# Mutating a nanobody against a DUF86 protein

The surface covered by this nanobody was mostly helical, with a mix of charged side chains and nonpolar patches. It belonged to a DUF86-containing protein from Desulfofervidus auxilii, of which our sequence may be a single domain.

The target sequence: MILKERIIKERVKELKEVIENLKEISQLSQDEFVSSYKHYWLAERGLQLAAEILFDIGNHILAGYYKISAKDYEDILDKLKEMKVISPNLRNRLLGLGGFRNILVHEYLIIDRNKIYDELKTGLIDFEDFIKETISWLKKVK

The starting nanobody, 114 residues long: QVQLVETGGGLVQPGGSLRLSCTASGFTFSDFNMTWYRQAPGKQRELVAVIYPDAISINYTDSVRGRFTISRDNTKNMVYLQMNSLKPEDTAVYYCNVRRHPSWGQGTQVTVSS

Modelled complex:
Amino acid sequence: MILKERIIKERVKELKEVIENLKEISQLSQDEFVSSYKHYWLAERGLQLAAEILFDIGNHILAGYYKISAKDYEDILDKLKEMKVISPNLRNRLLGLGGFRNILVHEYLIIDRNKIYDELKTGLIDFEDFIKETISWLKKVK
Amino acid sequence: QVQLVETGGGLVQPGGSLRLSCTASGFTFSDFNMTWYRQAPGKQRELVAVIYPDAISINYTDSVRGRFTISRDNTKNMVYLQMNSLKPEDTAVYYCNVRRHPSWGQGTQVTVSS
């Protein structure tokens, strides 16, 4: 696989759009959020998409530029840190995202709505910082 | 099988202090962000504090900032919450949790009452 800058930029645009939609939902109070299936189902799906796009970008960088195969989602984060694509601080903030995505895909009907809400309130910055560090990395390798 | 056991709750007067402890097992503790949540009667569980694996990066909800201190000991798989200047609105069941993980412990009751 060869690194294609345009693919990364397209994925980043998609991720930004998902984050903006999730930010809209995050404006609800916690009580409003947990009581409306329209909102928590959209948030669950949006967070799933955000995680998948993040890992898709990460895997494309590892396979396409560094020729590295990651073993699983968390290994993608470790390898991105090792190759200095993302900072150690950001990698630490993203820990558990792979497991979280798997829960959203396989166990979405039993997931805790309060944890979804907390991710909307405190976790979206992690995705934004991933975008920033990915763009910064892309500029360096040009 | 993630296991989380909270202890240290109790009855305390307004202005008092308590120290909560959480013993964690069943996962690589030092790799995960740990959190304290609380649930007051009739309310949703709400986030109180987050501590990152480096034990230095920390976030608090506004209502406890300056009064509560979260800490962790990665060698003992322990998370702590030091609660000072307690108020009646801090009355809740307190839970520690692994961020982005669905497991919950039994929690520990904190009651702030005169």
């Amino acid at each position: 696989m060869i690194l294609k800058e345009r693919i990364i930029k397209e994925r980043v645009k998609e991720l930004k759009e998902v984050i903006e939609n999730l930010k809209e939902i995050s404006q609800l109070s916690q009580d409003e959020f947990v009581s409306s299936y329209k909102h928590y189902w959209l948030a669950e799906r949006g967070l799933q998409l955000a995680a998948e796009i993040l890992f898709d970008i990460g895997n494309h960088i590892l396979a396409g530029y560094y020729k590295i195969s990651a073993k699983d989602y968390e290994d993608i984060l470790d390898k991105l840190k090792e190759m200095k694509v993302i900072s150690p601080n950001l990698r630490n903030r993203l820990l558990g995202l792979g497991g979280f995505r798997n829960i959203l895909v396989h166990e979405y009907l039993i997931i805790d709505r309060n944890k979804i809400y907390d991710e909307l309130k405190t976790g979206l910055i992690d995705f934004e910082d991933f975008i920033k560090e990915t763009i910064s990395w892309l500029k360096k390798v040009k | 099988q993630v296991q989380l056991v909270e202890t240290g709750g109790g009855l305390v007067q307004p202005g008092g202090s308590l120290r909560l402890s959480c013993t964690a097992s069943g996962f690589t503790f030092s790799d995960f962000n740990m959190t304290w949540y609380r649930q007051a009667p009739g309310k949703q569980r709400e986030l109180v504090a987050v501590i990152y694996p480096d034990a230095i990066s920390i976030n608090y909800t506004d209502s406890v900032r300056g009064r509560f201190t979260i800490s962790r000991d990665n060698t003992k798989n322990m998370v702590y919450l030091q609660m000072n200047s307690l108020k009646p609105e801090d009355t809740a069941v307190y839970y520690c949790n692994v961020r982005r993980h669905p497991s919950w412990g039994q929690g520990t009751q904190v009651t702030v009452s005169s």

Numbering is sequential along each chain and follows no antibody scheme. Every structure and binding outcome here was computed, and none was measured.

At the start, the binder's CDR1 and CDR2 lay against target N92 and R93. CDR3 stretched from the loop at target L95 and G96 to the helix bearing K115, E119 and D126, while the framework met target Q30, V34, D112 and D118. Each round mutated the best design so far, which we'll call the parent sequence.

## 1. P53S+I58K

With P53S+I58K, the binder was predicted to rank far above the parent sequence. In CDR2, proline had rested against target N92, whereas serine only grazed N92 and L95. Position 58 made no lasting contact before or after. Binder N33 gained packing against target L95, and binder R100 lost its packing against target E119. Removing proline may have relaxed the loop, but neither mutation could be credited alone. Both were carried forward.

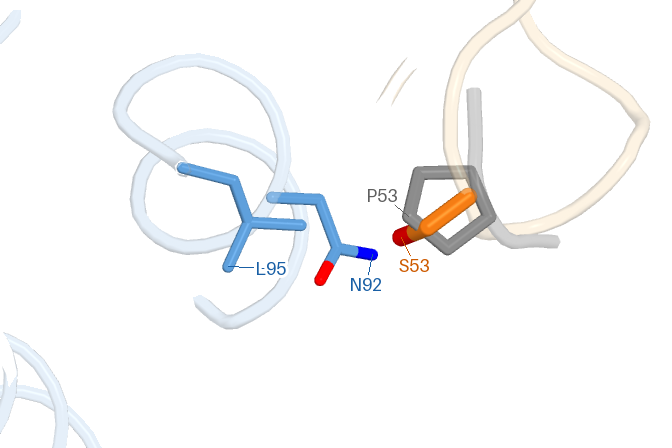
P53S beside target N92 and L95, with the old side chain gray, the new one orange and target residues blue. Each close-up shows one of several predicted models, with close polar atoms joined by dashes; a bond that most other predictions lack is treated as absent in the text.

## 2. S57D

When S57D went ahead, the parent sequence remained the better predicted binder by a wide margin. This CDR2 serine had only brushed target N89, and with aspartate no reliable binding pose emerged. So light a contact did not explain so large a loss.

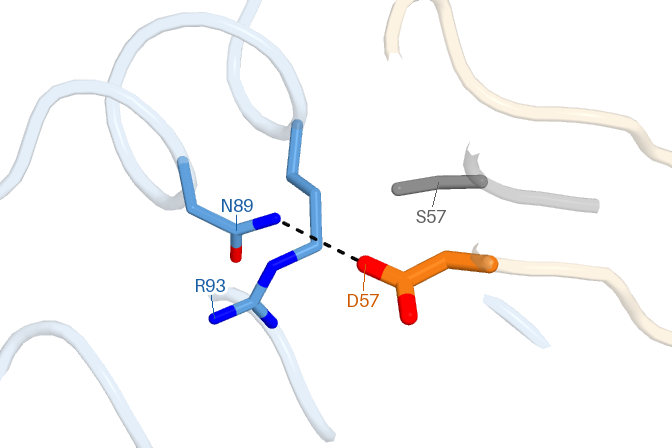
S57D near target N89 and R93.

## 3. D31I+R99D

When we introduced D31I+R99D, we saw much looser predicted binding and no trustworthy pose. In CDR1, D31 had hardly reached target L95. In CDR3, R99 had hydrogen-bonded to target T122 and formed a salt bridge with D126. Facing that acid with another acid was the likelier problem, though the two mutations were not separated.

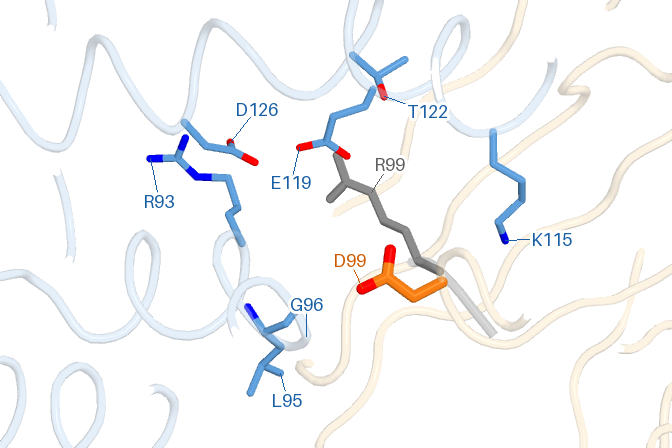
R99D laid onto the parent's pose, near target E119, T122 and D126.

## 4. Y52Q

With Y52Q, the binder fell far below the parent sequence in predicted binding. The CDR2 tyrosine had packed against target R93, and the glutamine variant could not be placed with confidence. An aromatic ring offers arginine a broad, flat face, which a flexible amide probably could not replace.

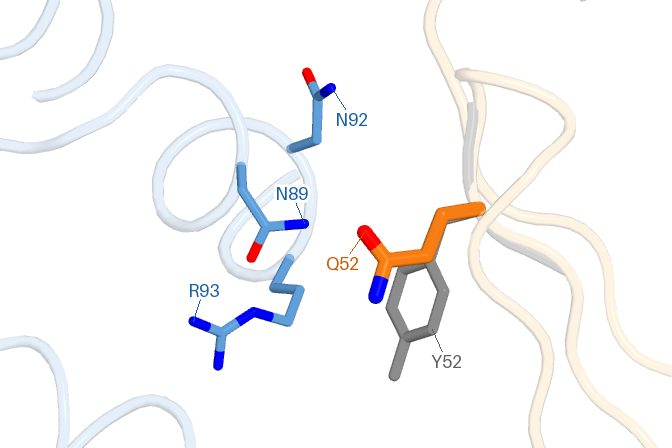
Y52Q laid onto the parent's pose, near target N89, N92 and R93.

## 5. N33D

Once N33D was made, the parent sequence was predicted to be much the better binder. The CDR1 asparagine had hydrogen-bonded to the backbone of target N92 and packed against L95; aspartate merely skimmed R93. Binder F32 picked up packing on target L95, but binder R100 lost its bond to that residue's backbone. A negative charge may have been poorly accommodated beside the target's backbone carbonyls.

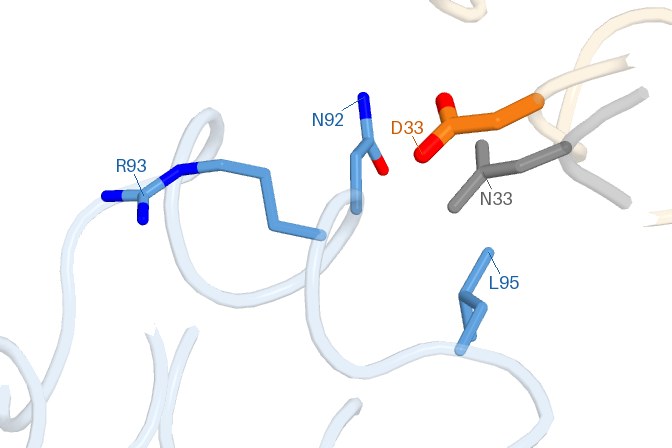
N33D beside target N92, R93 and L95.

## 6. S53A+S57D

Introducing S53A+S57D gave much weaker predicted binding. Alanine kept only a faint contact with target N92, and aspartate, like the serine before it, grazed target N89. Binder N33 lost its packing on target L95, and binder V98 lost its backbone hydrogen bond to target K115. Since S57D had already caused a large drop alone, we learned little about the alanine.

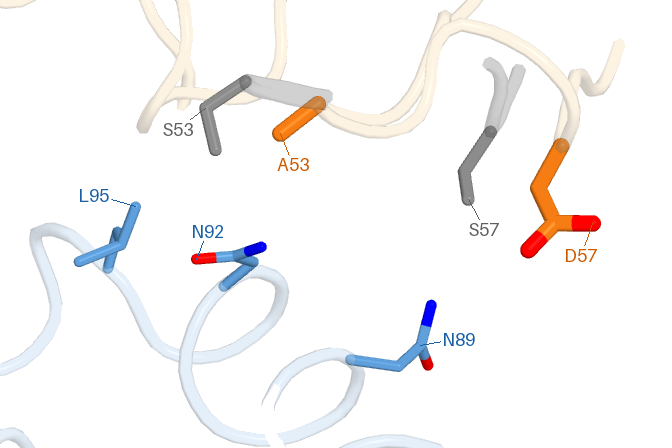
S53A+S57D near target N89, N92 and L95.

## 7. S53H

With S53H, the binder was expected to rank below the parent sequence. Where serine had made only glancing contact, histidine hydrogen-bonded to target N92 and packed against N92 and L95. The added contacts did not account for the decline, though a bulky ring may have been awkward in this part of CDR2.

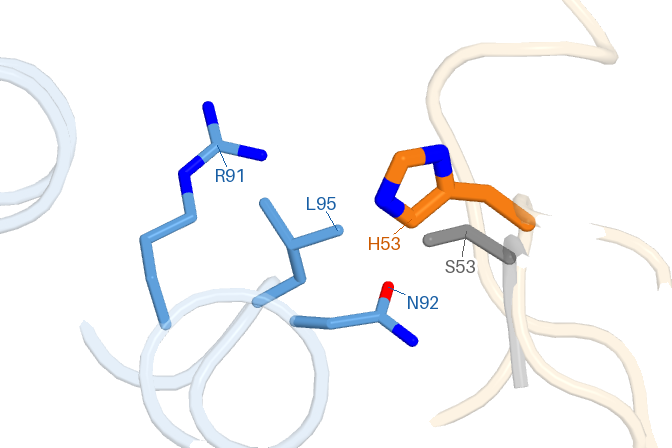
S53H beside target R91, N92 and L95.

## 8. F32R

When F32R went ahead, the parent sequence was outperformed in predicted binding. This CDR1 phenylalanine had brushed target L95, and arginine just reached G96. No new salt bridge or firm contact explained the gain, although arginine may simply have suited a partly exposed position better. F32R joined the parent sequence.

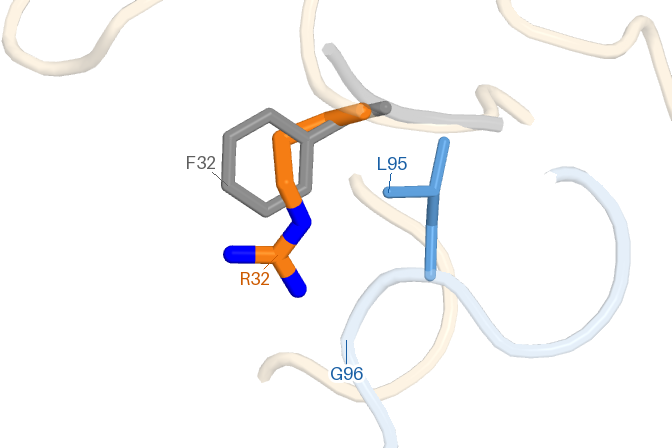
F32R near target L95 and G96.

## 9. S53W+P102A

When we introduced S53W+P102A, predicted binding loosened sharply. Tryptophan packed against target N92, which serine had only grazed. In CDR3, P102 had been nestled against target I103 and I110, while alanine scarcely reached I103 and K115. Binder V98 lost its bond to target K115, and binder R99 lost a bond it had by then acquired to the backbone of target R93. Added bulk at 53, lost nonpolar packing at 102, or both could have been responsible.

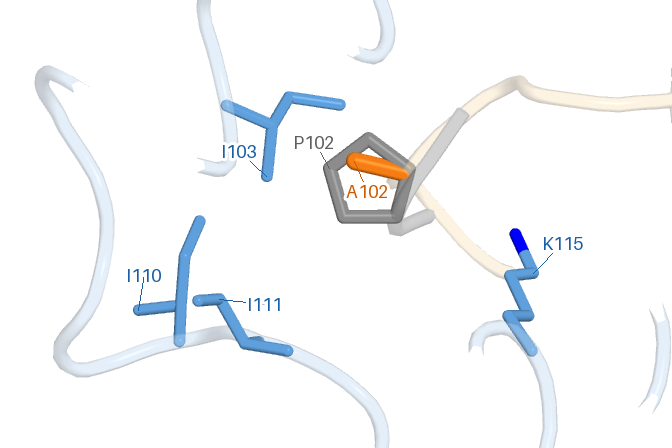
P102A near target I103, I110, I111 and K115.

## 10. N97P+R99S

With N97P+R99S, the binder was predicted to sit far below the parent sequence, and no dependable pose was found. In CDR3, N97 had hydrogen-bonded to target K115, while R99 had bonded to the backbone of target R93 and paired with D126. Proline has no polar side chain and constrains the backbone; serine is short and uncharged. Either could have unsettled the loop.

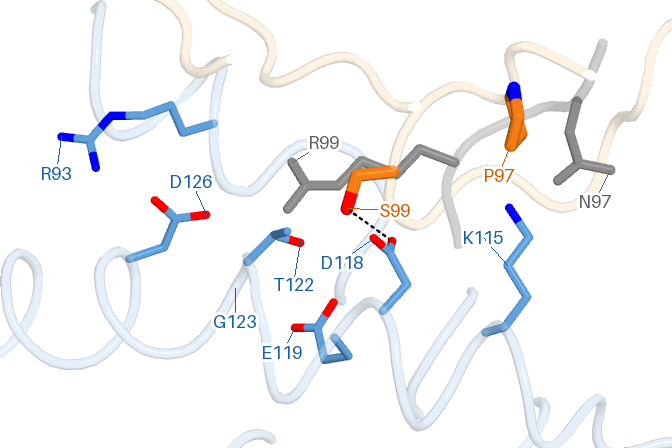
N97P+R99S laid onto the parent's pose, near target R93, K115, D118 and D126.

## 11. R99M

After R99M, the parent sequence was still the better predicted binder. Methionine kept much of arginine's length but held no lasting contact, giving up both the bond to the backbone of target R93 and the salt bridge with D126. With position 99 changed alone, we could infer that its charged, hydrogen-bonding tip mattered.

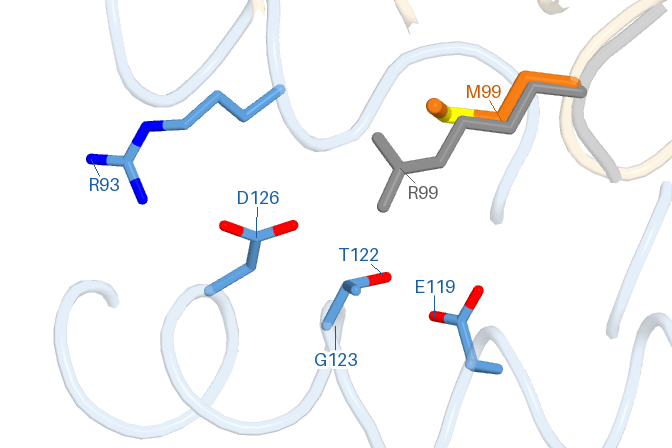
R99M near target R93, E119, T122 and D126.

## 12. R100N

Introducing R100N brought far looser predicted binding, without a reliable pose. This CDR3 arginine had hydrogen-bonded to the backbone of target R93, L94 and L95, packed against G96 and F100, and formed salt bridges with E119 and D126. Short, polar asparagine presumably could not fill that space.

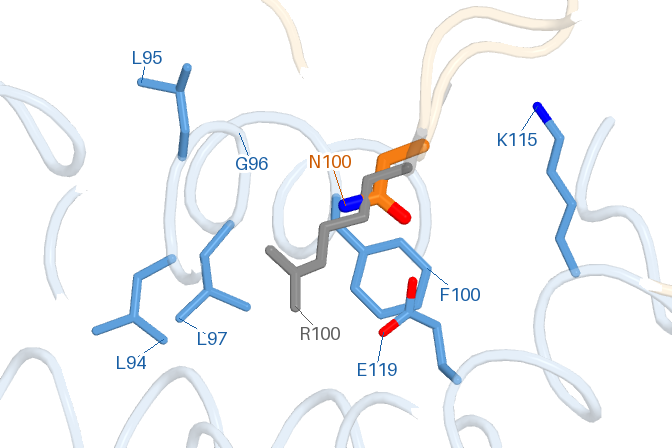
R100N laid onto the parent's pose, near target L95, G96, F100 and E119.

## 13. N33S

With N33S, the binder ranked alongside the parent sequence in predicted binding, so the parent stayed. Serine gave up asparagine's contacts with target N92 and L95, and binder V98, R99 and R100 each lost a hydrogen bond. However, binder D31 formed a salt bridge with target R91, and binder D31 and R32 packed against target L95, perhaps compensating. This suggested that aspartate's charge had been the trouble in round 5, more than the loss of asparagine.

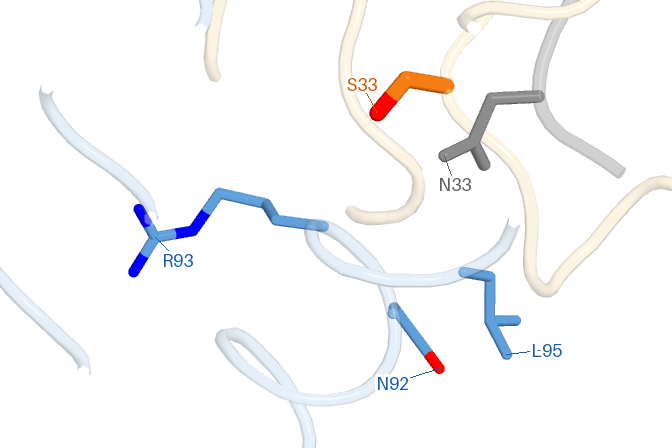
N33S beside target N92, R93 and L95.

## 14. R100L

When R100L went ahead, the parent sequence was roughly matched in predicted binding, and it was retained. Leucine lost arginine's hydrogen bonds and salt bridges but packed against target G96, F100 and E119. Binder R99 took up a salt bridge with target E119, and framework R45 gained packing on target N114. Nonpolar filling, helped by the neighboring arginine, apparently made up for the missing charge.

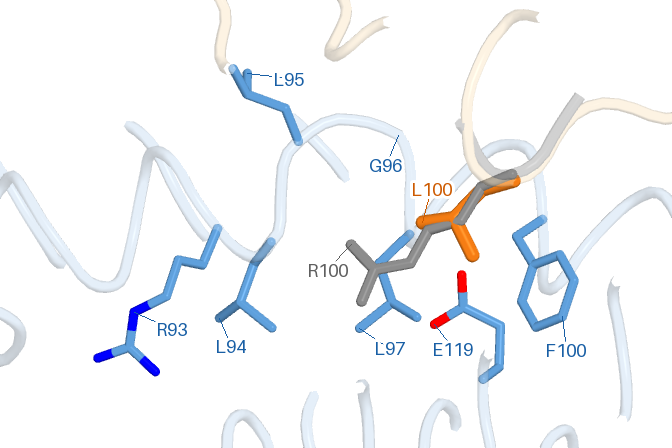
R100L beside target L95, G96, F100 and E119.

## 15. R100V

When we introduced R100V, we saw much weaker predicted binding and no convincing pose to replace arginine's network of contacts. Valine is nonpolar like leucine, but it is shorter and branches next to the backbone. Taken with the asparagine result, this suggested that the site needed enough nonpolar reach to pack against target G96 and F100.

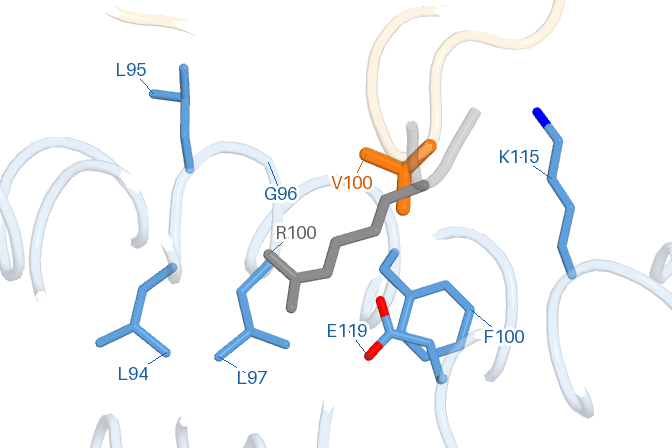
R100V laid onto the parent's pose, near target L95, G96, F100 and E119.

## 16. Y52F

With Y52F, the binder was predicted to rank about level with the parent sequence, which we kept. Phenylalanine packed against target R93 as tyrosine had, although binder V98 lost its backbone bond to target K115. Set beside the glutamine result, this pointed to the ring as the useful part and the hydroxyl as dispensable.

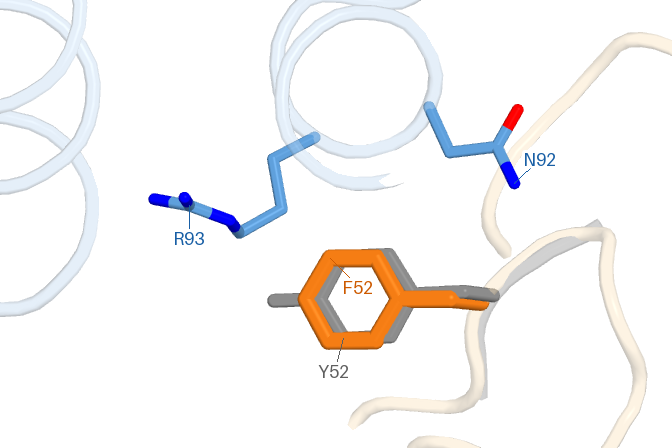
Y52F beside target N92 and R93.

## 17. D31R

Once D31R was made, the parent sequence was surpassed in predicted binding. Aspartate had only brushed target L95, whereas arginine reached a salt bridge with target D78, despite lying near the positive R91. Binder R100 regained packing on target E119, and the backbone of binder S103 bonded to target K115, while binder V98 lost its bond to K115 and binder P102 its packing on target I110. The new charge pair plausibly drove the gain, and D31R was kept.

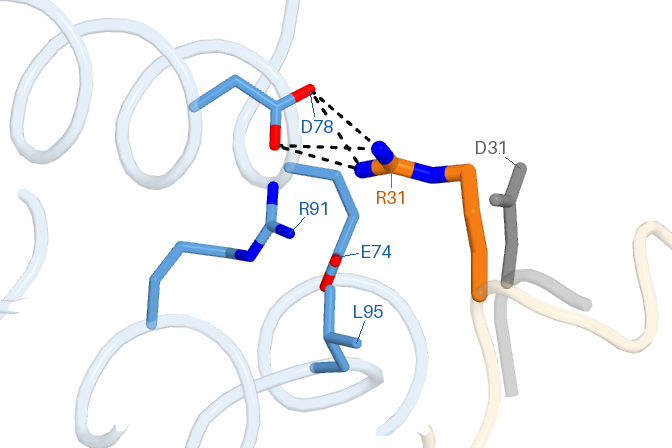
D31R near target E74, D78, R91 and L95.

## What this target wanted from a binder

The best design carried D31R+F32R+P53S+I58K. It had a confidently modelled interface and was predicted to bind far better than the start.

Its sequence: QVQLVETGGGLVQPGGSLRLSCTASGFTFSRRNMTWYRQAPGKQRELVAVIYSDAISKNYTDSVRGRFTISRDNTKNMVYLQMNSLKPEDTAVYYCNVRRHPSWGQGTQVTVSS

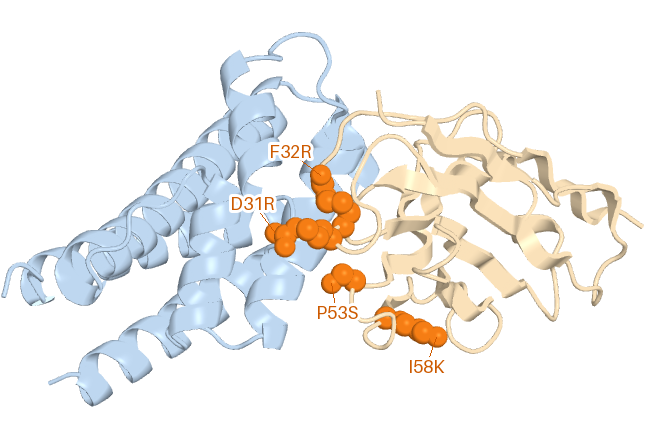
The final complex, with the target pale blue, the binder pale orange and the side chains that differ from the start as orange spheres.

In CDR3, the predictions favored arginine at 99, facing target D126, and arginine or leucine at 100, packed against target G96 and F100. Binder N97 bonded to target K115 and binder P102 rested on target I103, though neither was changed alone. The framework supplied contacts that were never varied: Y37 and L47 on target D118, W104 on target D112 and K115, and Q44 and R45 around target Q30, V34 and N114.

In CDR1 and CDR2, the predictions favored arginine at 31, reaching target D78, arginine at 32, a neutral asparagine or serine at 33, and an aromatic ring at 52 against target R93. Serine at 53 and lysine at 58 were supported as a pair. The choices to avoid were aspartate at 33 or 57, glutamine at 52, histidine and perhaps other bulky residues at 53, loss of the positive charge at 99, and asparagine or valine at 100.